Side-chain changes in a minibinder against a class I SAM-dependent methyltransferase

The starting design was an 88-residue minibinder that sat with its first strand and second helix against the target, a class I SAM-dependent methyltransferase from Actinomycetes. None of these binders was made or assayed, so every structure and outcome is a prediction.

Target sequence: MALTEGPDALAPARALELGCGTGTNAVYLARHGWQVTAVDLVDRAVRRAREKAEGADGAGAGVTVLCGDATRLNEVGVPGPYDLFFDLSCYCGIPPHRRDAYAAGLTERASPGARLLMFGYGPEAFDDPISGGTVDELRARFTGWQLVDVTPGTNTVLTFWFTLFRER

Starting design: PYIKKEDDDTAVFRNEDGKVLMRLTIDFDKGKPYLEVSEEFSKEKKQEAIENAQKFYELERKNTDPSEEFGLFEIIFGVAIKLYRILK

A model of the two together, with the target as the first chain:
């Protein structure tokens, strides 16, 4: 998967990372020219992410880290629109009854043709259908998006990369 | 249960109440995984998970290029899932 480098890399624009943790990926994207908004619920993680961005020389100026619930982006104050959405195992950690609100929040902040890249696990990873996501579930909740790729993780068949495109 | 990356090097499994079931930290510079496991798992399963952590790390490391975008991320999640399957 060649998001930032190589012949198929995206031109840098605006990105939103959901569940950013301590900001490693947000800083990585900013080093490649993206303007990144990053959201995490955990206050300590957000403080660490802000420190990391400040320590990234000039690149950290492209990172804004917000503390809040990714299923309630209006309350967090996340602006829009964005051309790229990053979800590295955030969706699978959201209670199922909040997942439609999550999808709606991303949808209303998506530019036409925006890309959502999600890493997650399937229901068989833990013998717990609540914890994972499925292709059918993603299609049902992300109305107005097209699921265009599902690629197994490189070192396990229980994890997957999903790519969705916002329909024009 | 669900898994989430907390830090560049840490993955945490939690139950539906938010209780930590397992915490995996990998020192990528030394190639060493460190595992904390909830007391609710049997001593035998905790021991088995601890004993297999290095082997699972080596397997994931062998199959994943850590210099790729997200390579370290894939390594830590792969190890964490395998360890949790031992605990179940």
């Amino acid at each position: 998967m060649a998001l930032t480098e190589g012949p198929d890399a995206l031109a840098p624009a605006r990105a939103l990372e959901l569940g950013c943790g301590t900001g490693t990926n947000a800083v990585y994207l900013a080093r490649h020219g993206w303007q990144v908004t990053a959201v995490d619920l955990v206050d300590r993680a957000v403080r660490r992410a802000r420190e990391k961005a400040e320590g990234a020389d000039g690149a950290g100026a492209g990172v804004t880290v917000l503390c809040g619930d990714a299923t309630r982006l209006n309350e967090v104050g996340v602006p829009g629109p964005y051309d790229l959405f990053f979800d590295l195992s955030c969706y699978c950690g959201i209670p199922p009854h909040r997942r439609d609100a999550y999808a709606a929040g991303l949808t209303e902040r998506a530019s036409p043709g925006a890309r959502l890249l999600m890493f997650g696990y399937g229901p068989e990873a833990f013998d717990d259908p609540i914890s994972g996501g499925t292709v059918d579930e993603l299609r049902a909740r992300f109305t107005g998006w097209q699921l265009v790729d599902v690629t197994p993780g490189t070192n396990t068949v229980l994890t997957f990369w999903f790519t969705l495109f916002r329909e024009r | 249960p669900y898994i989430k990356k907390e830090d560049d090097d840490t993955a945490v499994f939690r139950n539906e109440d938010g209780k930590v079931l397992m915490r995996l930290t990998i020192d990528f510079d030394k190639g060493k995984p460190y595992l904390e496991v909830s007391e609710e798992f049997s001593k035998e399963k905790k021991q088995e998970a601890i004993e297999n952590a290095q082997k699972f790390y080596e397997l994931e490391r062998k199959n994943t290029d850590p210099s790729e975008e997200f390579g370290l991320f894939e390594i830590i999640f792969g190890v964490a899932i395998k360890l949790y399957r031992i605990l179940k």

The binder's first strand made a backbone hydrogen bond to target Ser89, and at its end binder Asp7 and Asp8 formed salt bridges with target Arg48 and Lys52. Binder Phe70, Phe73 and Phe77 covered a hydrophobic surface around target Leu88, Phe119 and Trp161, beside which binder Glu74 hydrogen-bonded to target Thr154 and Trp161. Binder Ile3, Phe13, Ile81 and Tyr84 gathered around target Phe126.

The first design changed Ile3 to Arg, Asp7 to Val and Gly78 to Ser, and scored below the start. It could not be placed reliably on the target, so only the old contacts offered clues. Arg3 put a charge where isoleucine had met target Tyr121 and Phe126, and Val7 could not pair with target Arg48. Gly78, in the second helix, had made no consistent contact. Any of the changes might have been responsible.

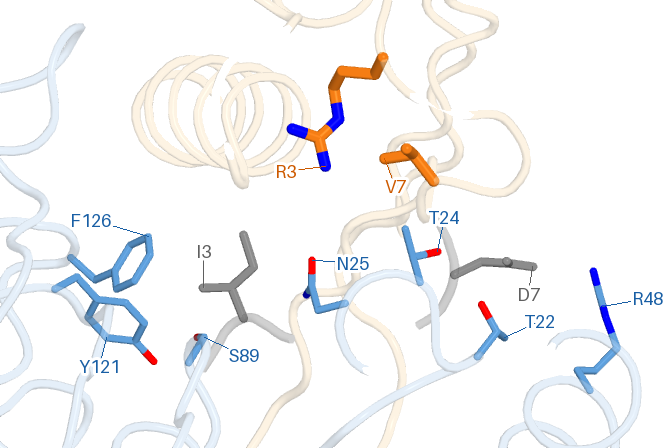
Asp7 to Val and Ile3 to Arg, laid onto the earlier pose, with old side chains gray, new ones orange and target residues, including Arg48, Tyr121 and Phe126, blue. In every panel, a dashed line is a polar contact in that particular model; the description keeps to bonds found in a majority of the models.

Changing Tyr2 to Leu, Ile3 to Leu and Phe73 to Leu was predicted to stabilize the complex, and this became the running best. On the first strand, Leu2 kept target Gly93 and added Pro95, while the backbone hydrogen bond at position 3 moved from target Ser89 to Tyr121. Binder Lys5 took up the bond to Ser89. In the helix, Leu73 kept target Leu88 and Phe119 and reached Trp161. The strand may have seated better, though no single change could be credited.

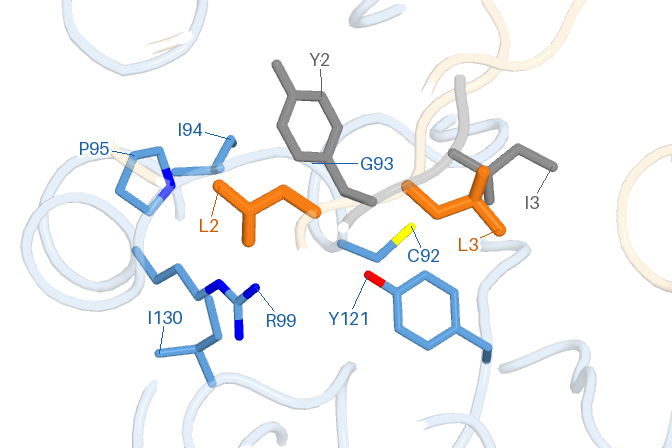
Tyr2 to Leu and Ile3 to Leu, with target Gly93, Pro95 and Tyr121.

Lys5 to Ser was predicted to be harmful and was dropped. This strand position lost its backbone hydrogen bond to target Ser89, which returned to binder Leu3. Serine has the same backbone groups as lysine, so the side chain presumably acted indirectly.

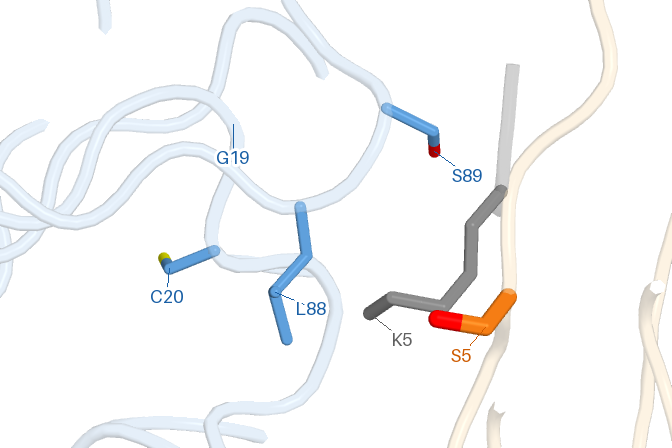
Lys5 to Ser, with target Gly19, Leu88 and Ser89.

With Phe77 to Ala, the design scored below the running best. From the second helix, the ring had spanned target Ser89, Phe119, Tyr121 and Thr159, whereas alanine reached only Phe119. Binder Leu3 and Lys5 also lost their backbone bonds to the target, suggesting that the ring both filled space and supported the strand.

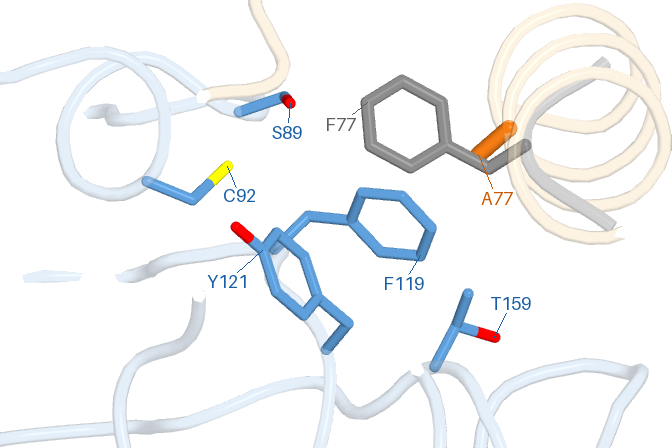
Phe77 to Ala, among target Ser89, Phe119, Tyr121 and Thr159.

Asn63 to Gln, Glu74 to Phe and Gly78 to Leu together were predicted to destabilize the complex greatly, and no reliable placement emerged. Phenylalanine could not replace the hydrogen bonds from Glu74 to target Trp161 and the Thr154 backbone, and leucine may have crowded the helix face at position 78. Asn63, in the first helix, had rested against target Asn155. Their separate effects remained unknown.

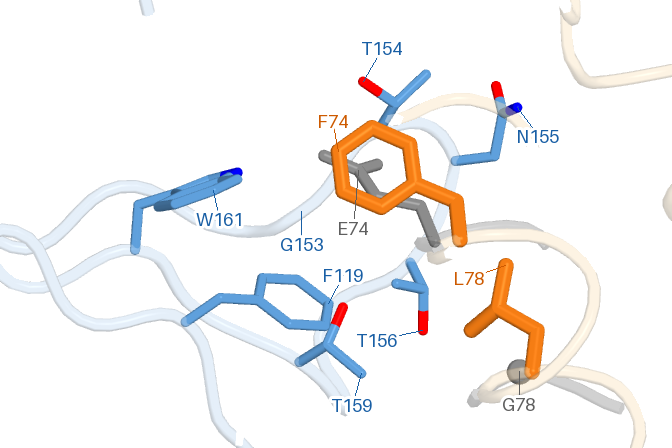
Glu74 to Phe and Gly78 to Leu, with target Phe119, Thr154 and Trp161.

The pairing of Phe70 to Gly with Ile81 to Leu scored below the running best. In the loop before the second helix, Phe70 had lain against target Met1, Leu88 and Trp161, and glycine only grazed Trp161. Leu81 kept target Ala125, Phe126 and Leu158 and added Tyr121. The missing ring seemed the likelier cause, although neither change was tried alone.

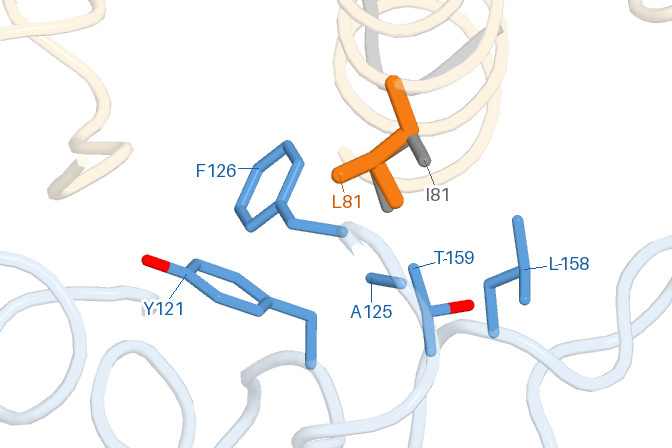
Ile81 to Leu, with target Tyr121, Ala125, Phe126 and Leu158.

Lys4 to Arg with Asn63 to His was predicted to be helpful, and both were carried forward. Lys4 had only brushed the target in the running best, but Arg4 formed a salt bridge with target Asp40 and lay against Gly93. His63 gave up target Asn155 for a glancing contact with Thr154. Arginine's reach and its broad guanidinium group offered a plausible explanation, though the histidine may have contributed.

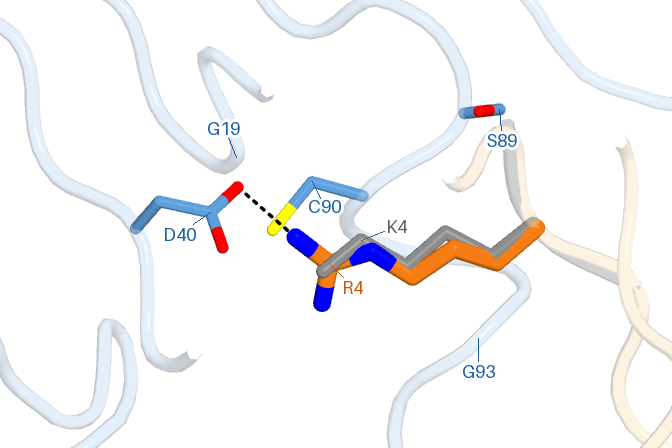
Lys4 to Arg, with target Asp40, Cys90 and Gly93.

Further along the strand, Glu6 to Ser scored below the new running best. Both residues made only faint contact with target Gly21, so the local contacts did not explain the result.

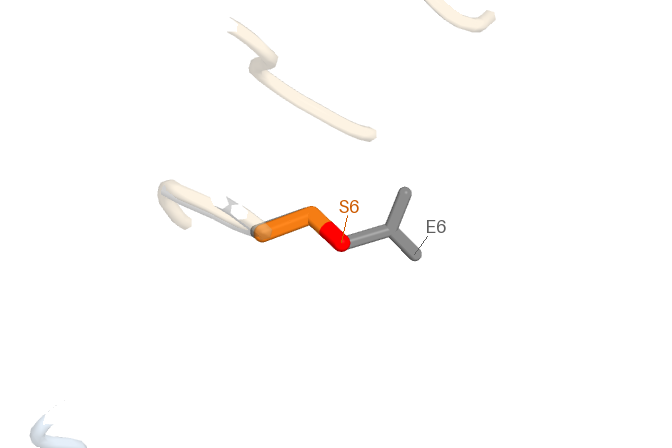
Glu6 to Ser, with no target residue near enough to be drawn.

A design combining Glu16 to Arg and Phe77 to Leu was predicted to be very harmful. Loop residue 16 traded target Pro96 for a salt bridge with Asp128 and contact with Ile130. Leu77, like alanine before it, retained only target Phe119, and binder Lys5 again lost its bond to target Ser89. That repetition suggested a need for the aromatic ring, without clearing Arg16.

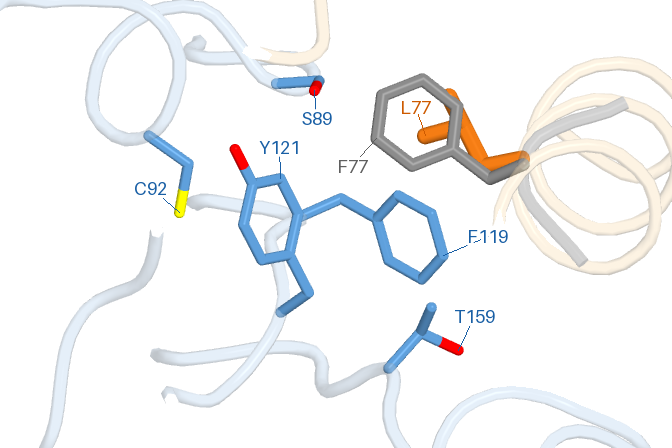
Phe77 to Leu, among target Ser89, Phe119, Tyr121 and Thr159.

Leu2 to Trp was predicted to destabilize the complex. The indole kept target Gly93 and Pro95 and exchanged Ile94 for Pro96, while binder Pro1 came away from target Phe126. A large ring here may have displaced the binder's amino terminus.

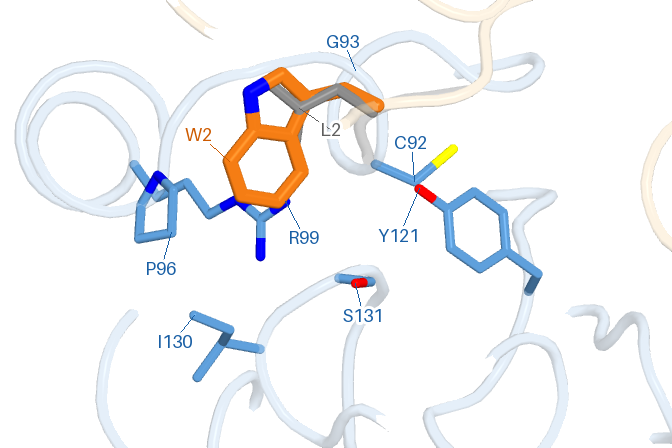
Leu2 to Trp, beside target Gly93, Pro96 and Ile130.

The design with Lys5 to Thr scored far below the running best. Threonine preserved the backbone hydrogen bond to target Ser89 and even added one from its side chain, so the contacts gave little reason for so large a drop. Taken with the serine result, it hinted that lysine's length or charge mattered.

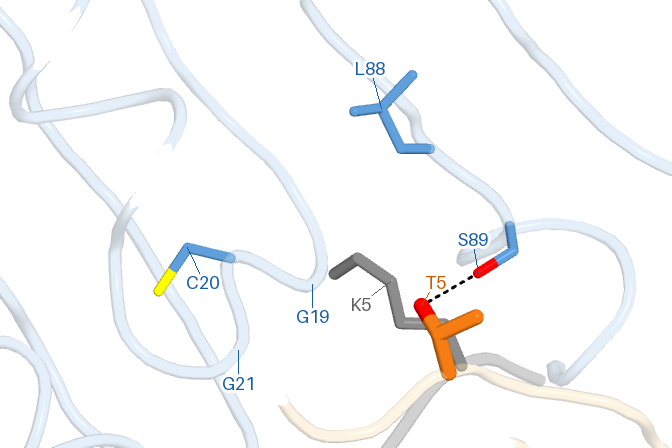
Lys5 to Thr, with target Gly19, Gly21 and Ser89.

Asp7 to Val, Glu16 to Ile and Ile81 to Tyr were together predicted to be strongly destabilizing. Val7 touched target Thr22 and Ala45 but forfeited the hydrogen bond to Thr22 and the salt bridge with Arg48. Ile16 shifted from target Pro96 to Pro95 and Ile130. The bulkier Tyr81 bonded to the backbone of target Ala125, while binder Leu3 and Arg85 lost bonds to target Tyr121 and Glu124, respectively. The new contacts apparently did not repay the polar ones lost.

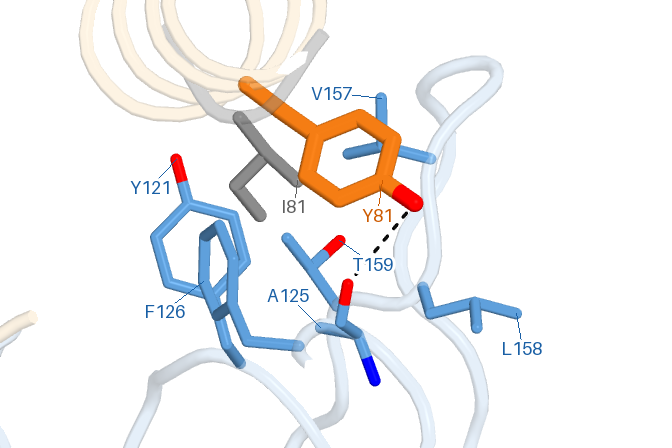
Ile81 to Tyr, with target Tyr121, Ala125, Phe126 and Val157.

Combining Asp7 to Pro with Phe70 to Ile gave a design that scored far below the running best. Pro7 left target Thr22 and Arg48 for Val42 and Ala45, and Ile70 kept target Trp161 but lost Leu88. Proline lacks a backbone amide hydrogen and may have distorted the strand, since binder Lys5 also lost its bond to target Ser89. Either change could have been costly.

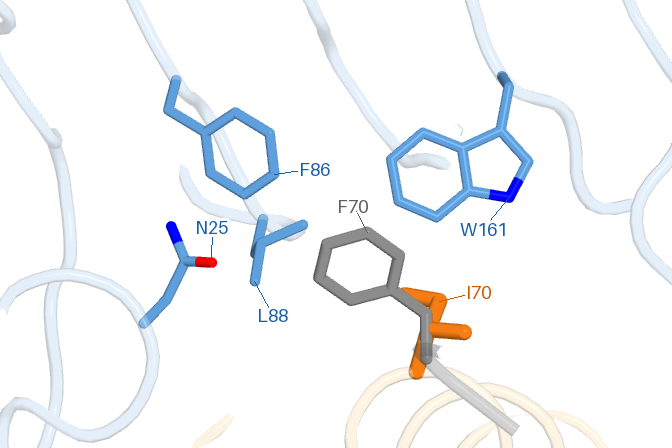
Phe70 to Ile, with target Phe86, Leu88 and Trp161.

Glu69 to Gln was predicted to stabilize the complex and joined the running best. The glutamate in this loop had scarcely reached target Tyr28. Glutamine lay against that ring and hydrogen-bonded both to it and to the backbone of target Met1. An amide can donate hydrogen bonds and is cheaper to bury than a carboxylate, which probably suited this site.

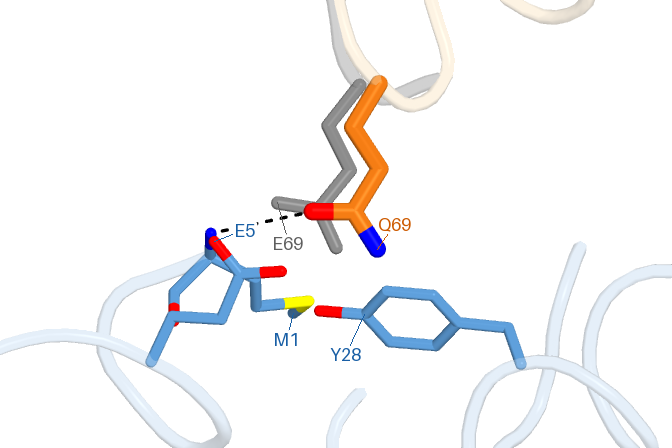
Glu69 to Gln, near target Met1, Glu5 and Tyr28.

Ile81 to Met was predicted to be harmless but no real gain, so isoleucine stayed. Both side chains met target Ala125, Phe126 and Leu158, suggesting that this patch accepted more than one hydrophobic shape.

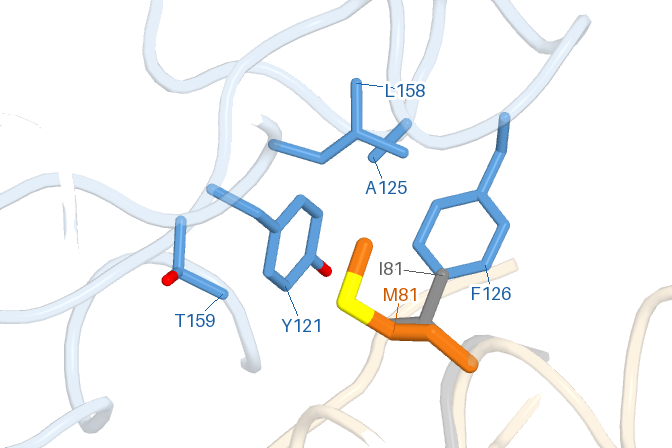
Ile81 to Met, with target Ala125, Phe126 and Leu158.

On the second strand, Phe13 to Leu scored above the running best and was kept. Leucine still touched target Phe126, and binder Leu3 now reached that ring too, while binder Pro1 gained target Asp128. The smaller side chain may have let its neighbours close in. The gain came even though binder Arg4 lost its salt bridge with target Asp40 and binder Gln69 its bond to target Met1.

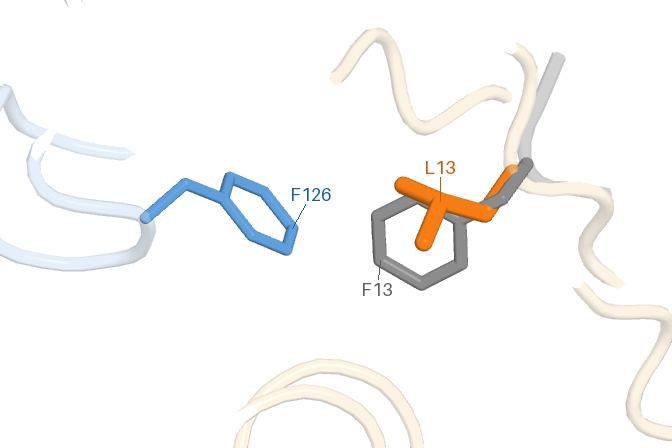
Phe13 to Leu, beside target Phe126.

Glu16 to Val scored about level with the running best and was not adopted. Either residue rested on target Ile130, so this loop contact did not appear to depend on charge.

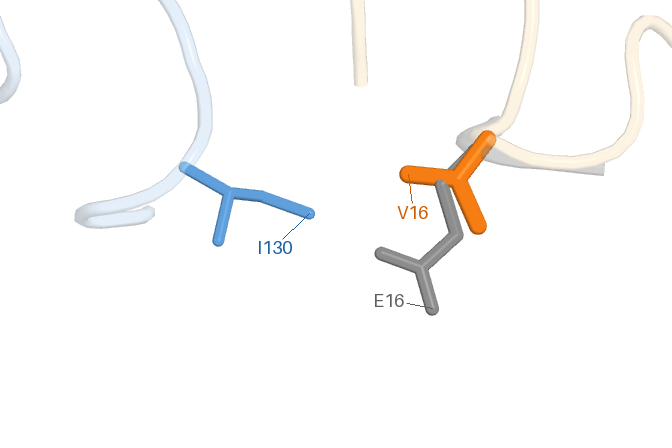
Glu16 to Val, beside target Ile130.

Leu73 to Phe, which restored the starting residue, was predicted to be neutral, and leucine remained. Both covered target Leu88 and Phe119. This suggested that the earlier gain from three leucines owed more to positions 2 and 3, although the surrounding design had since changed.

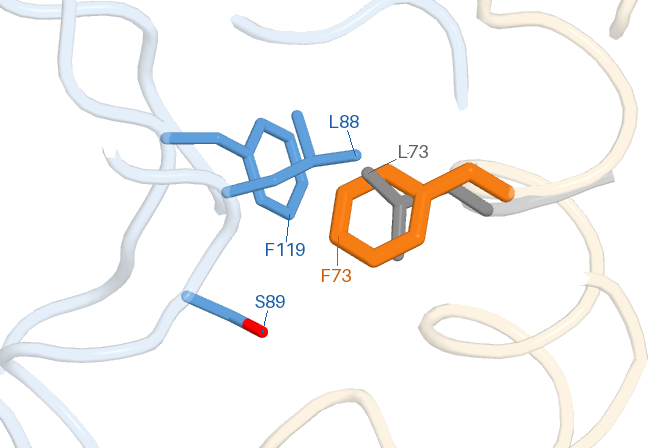
Leu73 to Phe, with target Leu88, Ser89 and Phe119.

The best design overall carried Tyr2 to Leu, Ile3 to Leu, Lys4 to Arg, Phe13 to Leu, Asn63 to His, Glu69 to Gln and Phe73 to Leu. It scored far above the start, and its interface was predicted with confidence.

Final design: PLLRKEDDDTAVLRNEDGKVLMRLTIDFDKGKPYLEVSEEFSKEKKQEAIENAQKFYELERKHTDPSEQFGLLEIIFGVAIKLYRILK

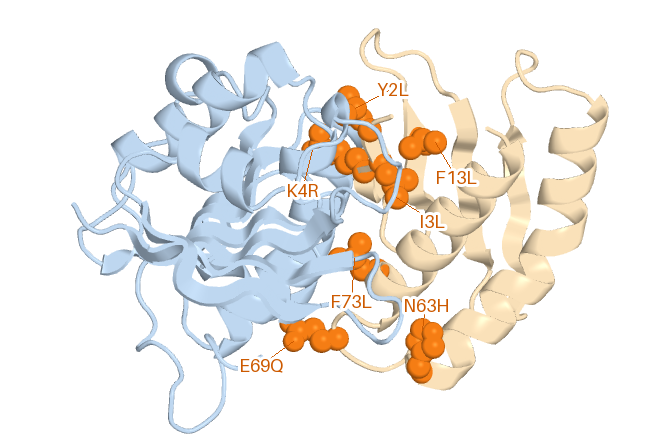
The whole final complex, with the target pale blue, the binder pale orange and side chains that differ from the start as orange spheres.

Against this target, the predictions favored a binder that covered the hydrophobic surface around target Leu88, Phe119, Tyr121 and Trp161. The clearest case was the ring of binder Phe77. Binder Phe70 and the hydrogen-bonding carboxylates of Glu74 and Asp7 also looked worth keeping, though they were only altered alongside other residues. Position 73 accepted Leu or Phe, position 81 Ile or Met, and position 16 Glu or Val.

On the binder's strands, the predictions favored leucines at positions 2, 3 and 13, facing target Pro95, Tyr121 and Phe126, along with Lys5, Glu6 and Arg4, the last tested only with His63. They preferred a neutral amide at binder position 69, next to target Tyr28. They argued against shrinking Phe77 and probably Phe70, placing tryptophan at position 2, shortening Lys5 or Glu6, and, less certainly, replacing Asp7 or Glu74 with nonpolar side chains.